# Substitutions in an antibody Fv modelled against a Fis family transcriptional regulator

Target sequence: MEGKKMKKNKHTGSNFHDFLKEEGMIEEVQAMATKKILIMELLEAMEEMQINKSQMAKEMHTSRSVVNNLLDDKNATLKLITLQKAANILGRKLVIKLT

Starting Fv: VH: QVQLQQSDAELVKPGASVKISCKASGYSFADDFMHWAKQKPEQGLEWIGYIYPSLDVTKYNEKFKGKATLTADKSSSTAYMQLNSLTSEDSAVYFCKRFGFEHWGQGTTLTVSS VL: DIQMTQSPASLSVSVGETVTITCRASENINNLLAWYQQKQGKSPQLLVYAASKLGDGVPSRFSGSGSGTQYSLKINSLQSEDFGSYYCQHYYSYPRTFGGGTRLEIK

Predicted structure:
């Protein structure tokens, strides 16, 4: 079964990018970067409304832990309903596009 | 009690750089906005930008991009603003300001003298 | 950028008078406006936020009003400690911008 693939093509991209692909980490890095943008949008809206994390939890009828997880850029996971609740409290419309 | 203590007044020559500090106490420095503003006597107040230290995010007024650089040292709870390529137009009082409206530093006077 | 036009630039009045200072925004700022007082050589101090809400410890003789693009700060029964400069600032968008200020002087 020695079908033959002679030789790999030349490298493209950086060693760091190739490492991430080989380790399966690129999706987590991309998600954390996307989440950080959302976190800053939420924090800026909270500043406009003068709402701190405790008030956010109260308005969302949830715990401080849920709000802390929402605003944590080191945790790539995010529940869409939690984000939607936050957007509603902050008077923001949530619009998601794949381009 | 929240306090923002800024570094002393500076007298510098045109073309130099200066780094103004703002040491924070009485709150969670890393998880809060720190804003900077410029005040010239006859021109009022201008917003320069902010830093959010724990996320290492900055936002700048376009007028100050390339002029001002905002950094923070979380271990010392100190925010910094570096001003480059100084001219007489940079002579002003500079303020740091925390999230919200209530807490301002005492101001740092910068004089750029030819 | 949203421009804030503040008037008057200066005002000479006596203790006990009522004073009104205005700010006009170049576009709607949805009541996201603060008023500051500044004494000579001091940092700004909050008076009003959200167009009409008094800051903590601010005397009730201060009041803010307005909506859309037109906002006002009113000082009833002016006191001697009220002399100084006054600034509006919007926080509706970036960059934040300030009004040009009003210097309130004793007549």
């Amino acid at each position: 079964m020695e079908g033959k693939k002679m030789k790999k093509n030349k490298h493209t991209g950086s060693n760091f990018h190739d490492f991430l692909k080989e380790e399966g980490m690129i999706e987590e890095v991309q998600a954390m970067a996307t989440k950080k943008i959302l976190i800053m949008e939420l924090l800026e809206a909270m500043e406009e409304m003068q709402i701190n994390k405790s008030q956010m939890a109260k308005e969302m009828h949830t715990s401080r832990s849920v709000v802390n997880n929402l605003l944590d850029d080191k945790n790539a996971t995010l529940k869409l309903i939690t984000l939607q609740k936050a957007a509603n409290i902050l008077g923001r419309k949530l619009v998601i596009k794949l381009t | 009690q929240v306090q923002l203590q800024q570094s002393d007044a500076e007298l510098v020559k045109p073309g130099a750089s200066v780094k103004i500090s703002c040491k924070a106490s009485g709150y969670s420095f890393a998880d809060d906005f720190m804003h900077w503003a410029k005040q010239k006597p006859e021109q009022g107040l201008e917003w320069i930008g902010y830093i959010y230290p724990s996320l290492d995010v900055t936002k700048y007024n376009e007028k100050f991009k390339g002029k001002a650089t905002l950094t923070a040292d979380k271990s010392s709870s100190t925010a910094y603003m570096q001003l480059n390529s100084l001219t007489s137009e940079d002579s002003a009082v500079y303020f740091c300001k925390r999230f919200g409206f209530e807490h301002w530093g005492q101001g740092t006077t910068l004089t750029v003298s030819s | 950028d949203i421009q804030m036009t503040q008037s008057p630039a200066s005002l000479s009045v006596s203790v006990g008078e009522t004073v009104t200072i205005t700010c006009r925004a170049s576009e709607n700022i949805n009541n996201l406006l603060a008023w500051y007082q500044q004494k000579q050589g001091k940092s700004p101090q909050l008076l009003v936020y959200a167009a009409s809400k008094l800051g903590d410890g601010v005397p009730s003789r201060f009041s803010g009003s307005g909506s859309g693009t037109q906002y006002s700060l009113k000082i009833n029964s002016l006191q001697s400690e009220d002399f100084g400069s006054y600034y509006c600032q919007h926080y509706y968008s970036y960059p934040r911008t300030f009004g040009g200020g009003t210097r309130l002087e004793i007549k």

The site on this bacterial Fis family regulator centred on a helix bearing hydrophobic Met40 and Leu43 beside acidic Glu44, Glu47 and Glu48, followed by a loop beginning at Gln50. Residues are numbered sequentially along each chain, not by an antibody scheme. All structures and outcomes were computed, and no binding was measured. Each variant was built on, and compared with, the best design so far, the incumbent.

## Heavy-chain Phe99 to Gln, light-chain Leu32 to Tyr and Tyr92 to Asn

This variant underperformed the starting design severely in silico. Heavy-chain Phe99, in CDR-H3, had rested against target Glu47 and Gln50, while both light-chain residues only grazed Glu48. No reliable complex emerged, and no single substitution could be blamed.

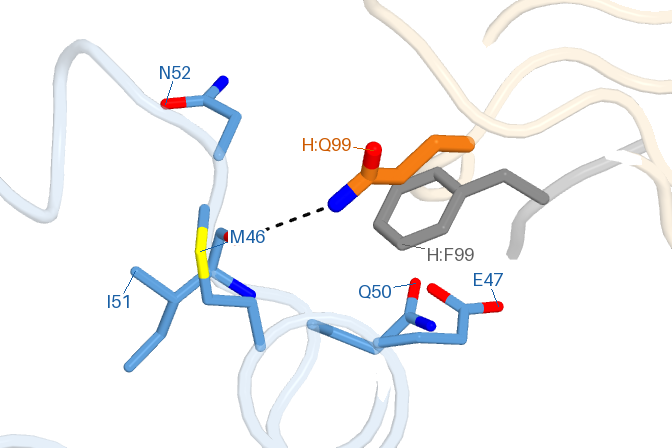
Heavy-chain Phe99 to Gln near target Glu47 and Gln50, with the old side chain gray, the new orange and target residues blue. Dashes in these pictures mark polar contacts in a single prediction; the text counts only contacts that most of the models share.

## Heavy-chain Tyr50 to Phe

Substituting Phe for Tyr50 was far inferior by the score. This CDR-H2 tyrosine had contacted target Met40 and Glu44, hydrogen-bonding to the latter. Removing just its hydroxyl left no dependable pose, suggesting that the bond helped anchor the Fv.

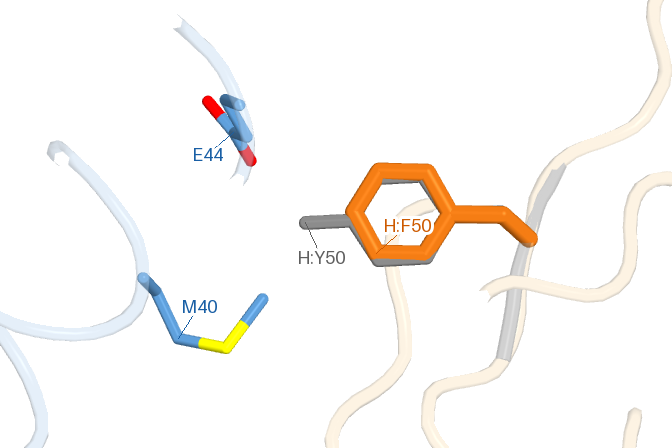
Heavy-chain Tyr50 to Phe, laid onto the earlier pose, with target Met40 and Glu44.

## Heavy-chain Leu55 to Trp and Asp56 to Asn, light-chain Tyr94 to Pro

Together, these substitutions underperformed badly in silico. Heavy-chain Leu55 had touched target Met40 and Asp73 and made a backbone hydrogen bond to Lys36, which heavy-chain Asp56 merely brushed. Light-chain Tyr94 had lain against Glu44 and hydrogen-bonded to Glu47, a bond proline cannot make. The variant could not be placed reliably, and the causes were inseparable.

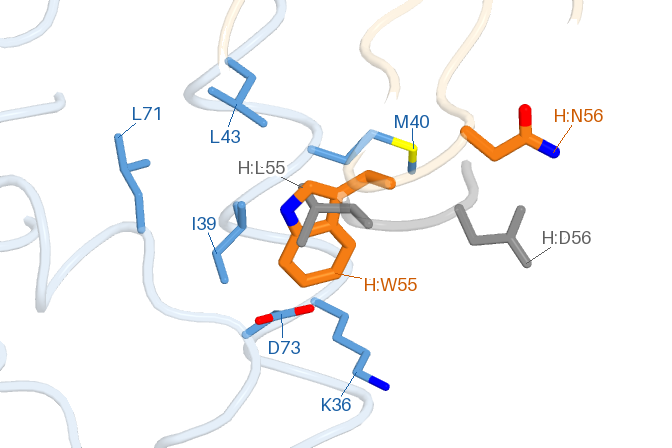
Heavy-chain Leu55 to Trp and Asp56 to Asn near target Lys36, Met40 and Asp73.

## Heavy-chain Leu55 to Phe

By the score, Phe55 alone was greatly inferior. With no trustworthy pose, its contacts were unknown, but a rigid ring may have fitted poorly where leucine had met target Met40 and Asp73.

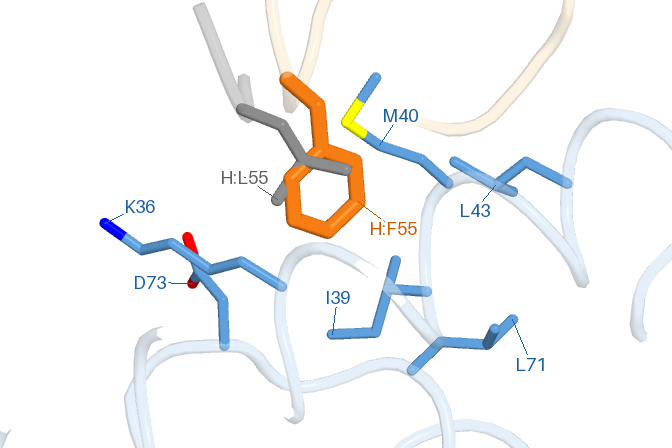
Heavy-chain Leu55 to Phe near target Ile39, Met40 and Asp73.

## Heavy-chain Asp32 to Gln and Phe33 to Leu, light-chain Leu32 to Arg

This combination outperformed the starting design in silico and became the incumbent. Light-chain Arg32, in CDR-L1, turned a glancing contact with target Glu48 into packing and a salt bridge. Heavy-chain Leu33, in CDR-H1, kept Leu43 and Glu47 but gave up Met40 and Glu44. Heavy-chain position 32 made no steady contact before or after.

Elsewhere in the heavy chain, Asp31 gained a salt bridge to target Lys53, Lys59 reached Met40, and Leu55 exchanged Lys36 and Met40 for Ile39. Better charge pairing plausibly contributed, although no substitution was isolated.

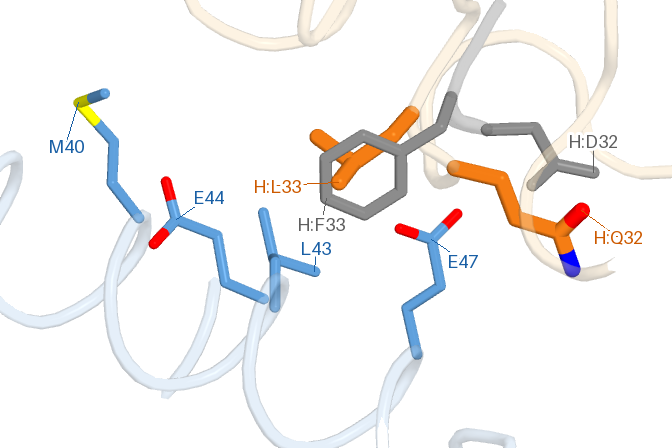
Heavy-chain Phe33 to Leu and Asp32 to Gln, with target Met40, Leu43, Glu44 and Glu47.

## Heavy-chain Leu55 to Lys and Phe99 to Val, light-chain Arg32 to Val

The variant was far inferior to the new incumbent by the score, and had no credible pose. Heavy-chain Leu55 had contacted target Ile39 and Asp73, and Phe99 had covered Met46 and Glu47. Altering both while removing the light-chain salt bridge to Glu48 may have disturbed too much at once.

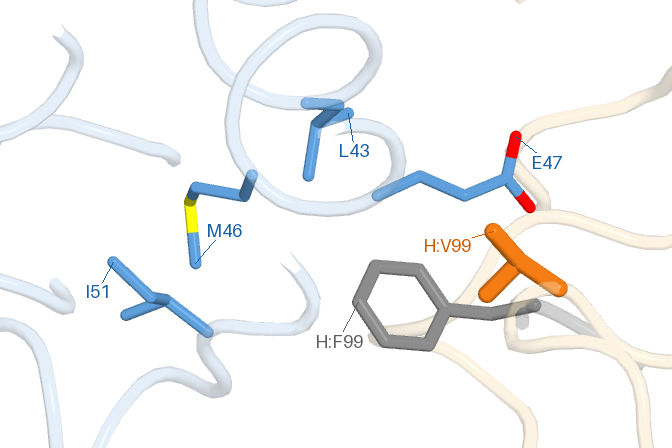
Heavy-chain Phe99 to Val, laid onto the earlier pose, near target Met46 and Glu47.

## Heavy-chain Gly100 to Asp

Asp100 underperformed in silico. The glycine backbone had hydrogen-bonded to target Glu47, whereas aspartate only skimmed Gln50. Neighbouring Phe99 gained a backbone bond to Gln50 but lost Met46. A carboxylate so near the acidic helix may have displaced the loop.

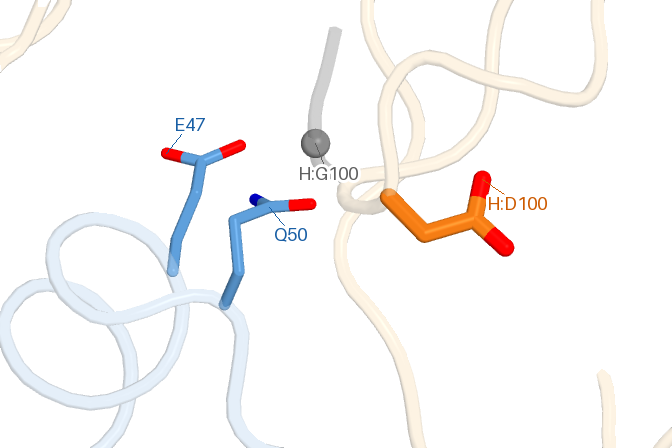
Heavy-chain Gly100 to Asp, with target Glu47 and Gln50.

## Heavy-chain Phe99 to Tyr

Tyr99 was about level by the score and was not retained. It kept contact with target Glu47, lost Met46 and hydrogen-bonded to the backbone of Ile51. The polar gain apparently offset the lost hydrophobic contact.

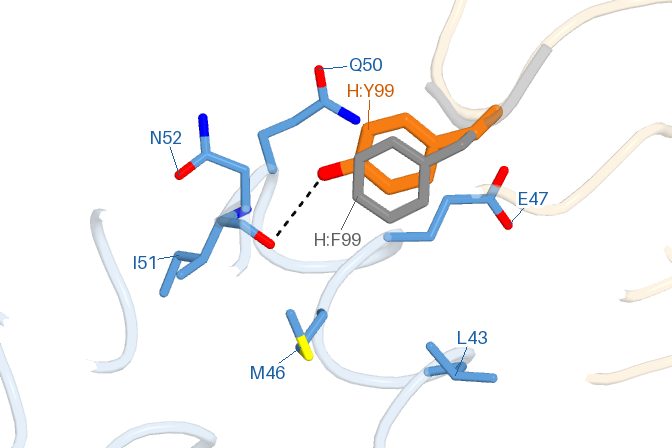
Heavy-chain Phe99 to Tyr, with target Met46, Glu47 and Ile51.

## Heavy-chain Leu55 to Thr

Threonine at position 55 was inferior by the score. It preserved the contact with target Asp73 but no longer reached Ile39. Given the earlier phenylalanine result, this position seemed to suit an aliphatic side chain of intermediate size.

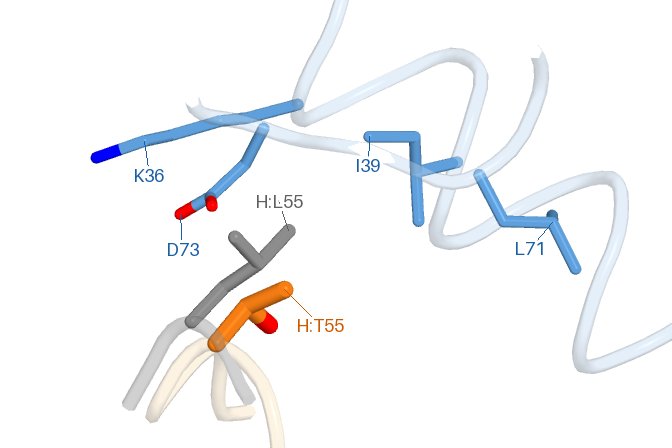
Heavy-chain Leu55 to Thr, with target Ile39 and Asp73.

## Heavy-chain Thr58 to Ser

Ser58 performed much like the incumbent in silico and was not kept. Threonine's faint contact with target Met40 disappeared, as did that made by heavy-chain Lys59, so both were probably peripheral.

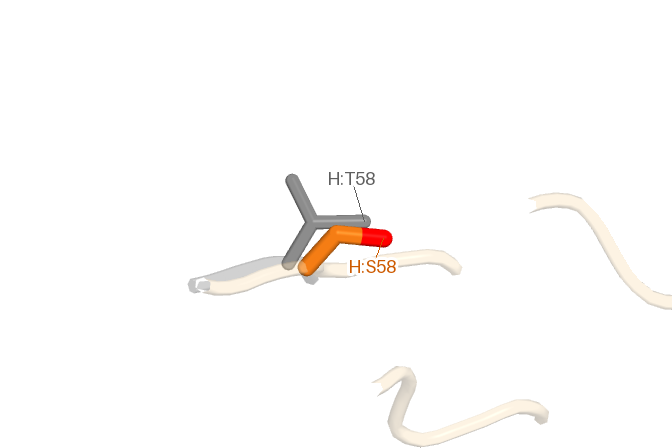
Heavy-chain Thr58 to Ser, with no target residue close enough to be drawn.

## Heavy-chain Phe99 to Glu

In silico, Glu99 underperformed by a wide margin. It still touched target Glu47 but lost Met46. Tyrosine had shed that contact without penalty, so the likelier causes were the missing ring and a negative charge placed against Glu47.

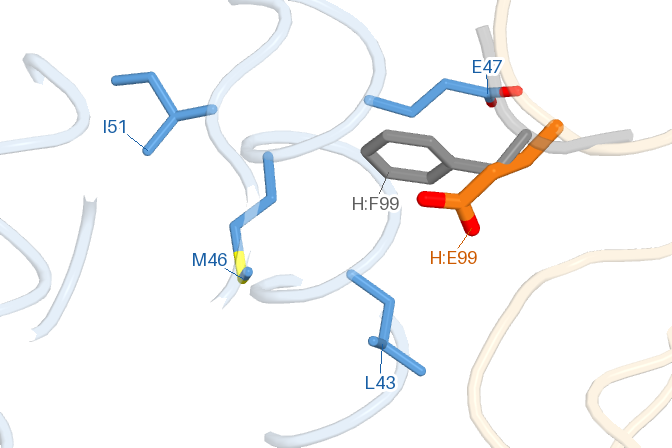
Heavy-chain Phe99 to Glu, with target Met46 and Glu47.

## Light-chain Tyr91 to Ser

Ser91 proved inferior by the score. The CDR-L3 tyrosine had lain against target Glu48, which serine scarcely reached. Heavy-chain contacts also shifted: Leu33 moved from target Leu43 to Glu44, and Leu55 lost Ile39, among other changes. The ring may therefore have helped seat the whole Fv.

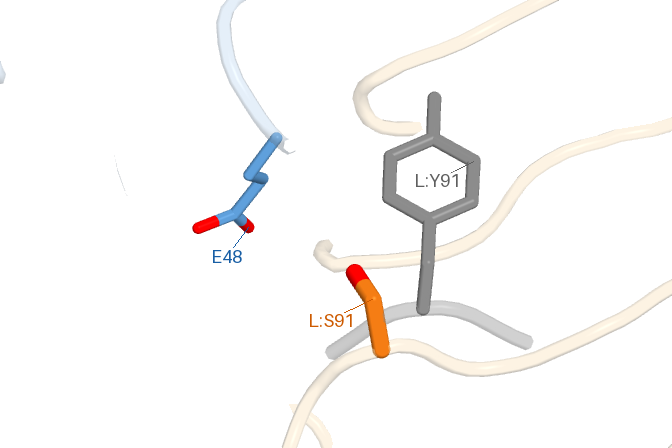
Light-chain Tyr91 to Ser, with target Glu48.

## Light-chain Arg32 to Leu, Tyr91 to Phe and Tyr92 to Phe

This trio underperformed heavily in silico, yielding no reliable complex. Arg32 had formed a salt bridge with target Glu48, Tyr91 had pressed against it, and Tyr92 had brushed it. Removing a charge and two hydroxyls probably left that carboxylate in overly nonpolar surroundings. The starting design had accommodated Leu32, so that reversion was unlikely to be the whole explanation.

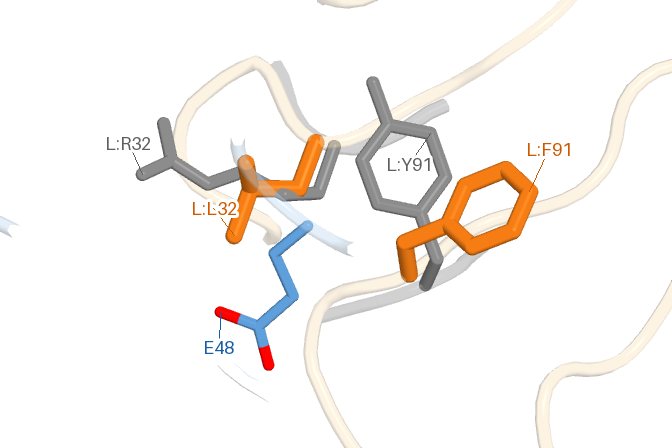
Light-chain Arg32 to Leu and Tyr91 to Phe, with target Glu48.

## Heavy-chain Phe101 to Tyr

The score scarcely distinguished Tyr101 from the incumbent, which stood. The ring stayed against target Gln50, and the tyrosine hydrogen-bonded to the backbone of Glu47. Heavy-chain Gly100 lost its own bond to Glu47, suggesting an even exchange.

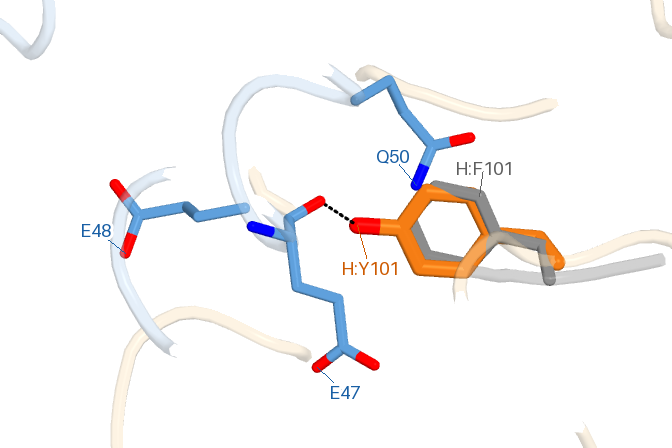
Heavy-chain Phe101 to Tyr, with target Glu47 and Gln50.

## Heavy-chain Val57 to Ile

Ile57 was superior by the score and was carried forward. Both residues packed against target Met40 from CDR-H2, and the extra carbon may have improved that hydrophobic fit, although no new partner appeared to explain the gain. Light-chain Tyr94 lost its hydrogen bond to Glu47, which was apparently dispensable.

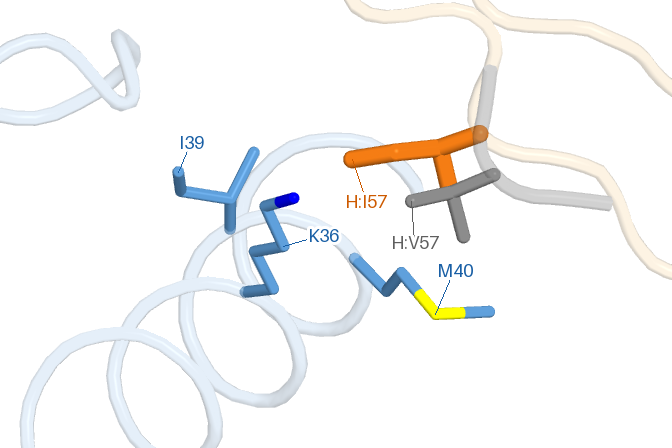
Heavy-chain Val57 to Ile, with target Lys36, Ile39 and Met40.

## Heavy-chain Phe99 to Trp

Trp99 outperformed the incumbent in silico and replaced it. In the Ile57 background, phenylalanine had contacted target Met46, Glu47, Gln50 and Ile51. Tryptophan kept these and extended to Asn52. Its broader ring presumably covered the junction of helix and loop more fully, without glutamate's charge.

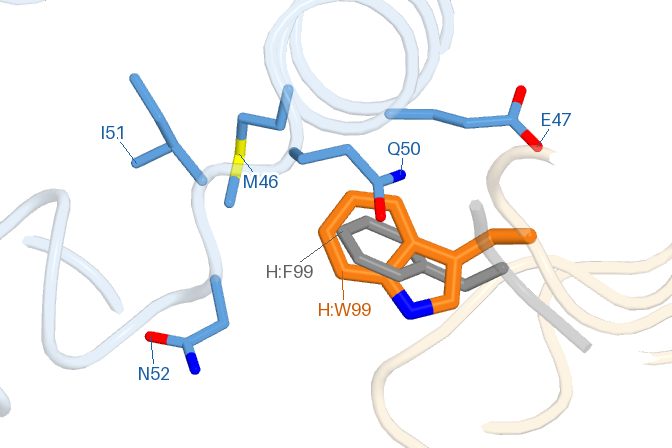
Heavy-chain Phe99 to Trp, with target Met46, Glu47, Gln50, Ile51 and Asn52.

## The final design and the target's preferences

The best design carried heavy-chain Asp32 to Gln, Phe33 to Leu, Val57 to Ile and Phe99 to Trp, with light-chain Leu32 to Arg. It was far superior to the start by the score, and its interface was predicted with confidence.

Final Fv: VH: QVQLQQSDAELVKPGASVKISCKASGYSFADQLMHWAKQKPEQGLEWIGYIYPSLDITKYNEKFKGKATLTADKSSSTAYMQLNSLTSEDSAVYFCKRWGFEHWGQGTTLTVSS VL: DIQMTQSPASLSVSVGETVTITCRASENINNRLAWYQQKQGKSPQLLVYAASKLGDGVPSRFSGSGSGTQYSLKINSLQSEDFGSYYCQHYYSYPRTFGGGTRLEIK

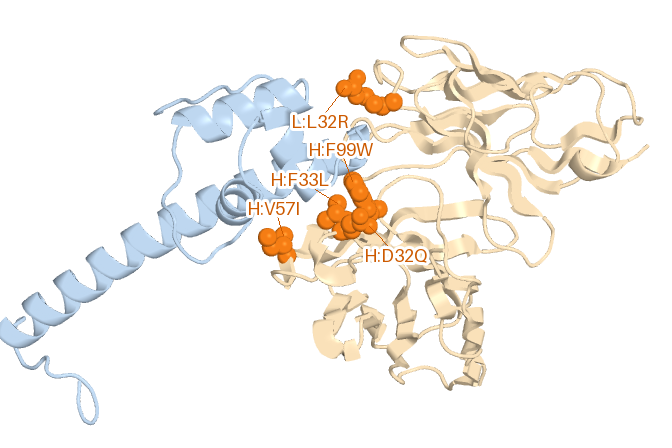
The final complex, with the target pale blue, the binder pale orange and side chains differing from the start as orange spheres.

The predictions favored hydrogen-bonding and positively charged partners for the target's glutamates. Heavy-chain Tyr50 and Lys59 met Glu44; heavy-chain His35, the heavy-chain Gly100 backbone and light-chain Arg96 met Glu47; and light-chain Arg32 and Tyr91 met Glu48, although that arginine lay near the like charge of target Arg92. Heavy-chain Asp31 complemented target Lys53 and Arg64. Of these positions, only heavy-chain 50 and 100 and light-chain 91 were tested singly.

For packing, the models favored a large aromatic at heavy-chain 99, tryptophan above the others tried, and aliphatic heavy-chain residues along the helix: Leu55 at target Ile39 and Ile57 at Met40, with Leu33 accommodated at Leu43. They disfavored acidic residues at heavy-chain 99 or 100, loss of the heavy-chain Tyr50 hydroxyl, phenylalanine or threonine at heavy-chain 55, and smaller or uniformly nonpolar light-chain side chains around target Glu48.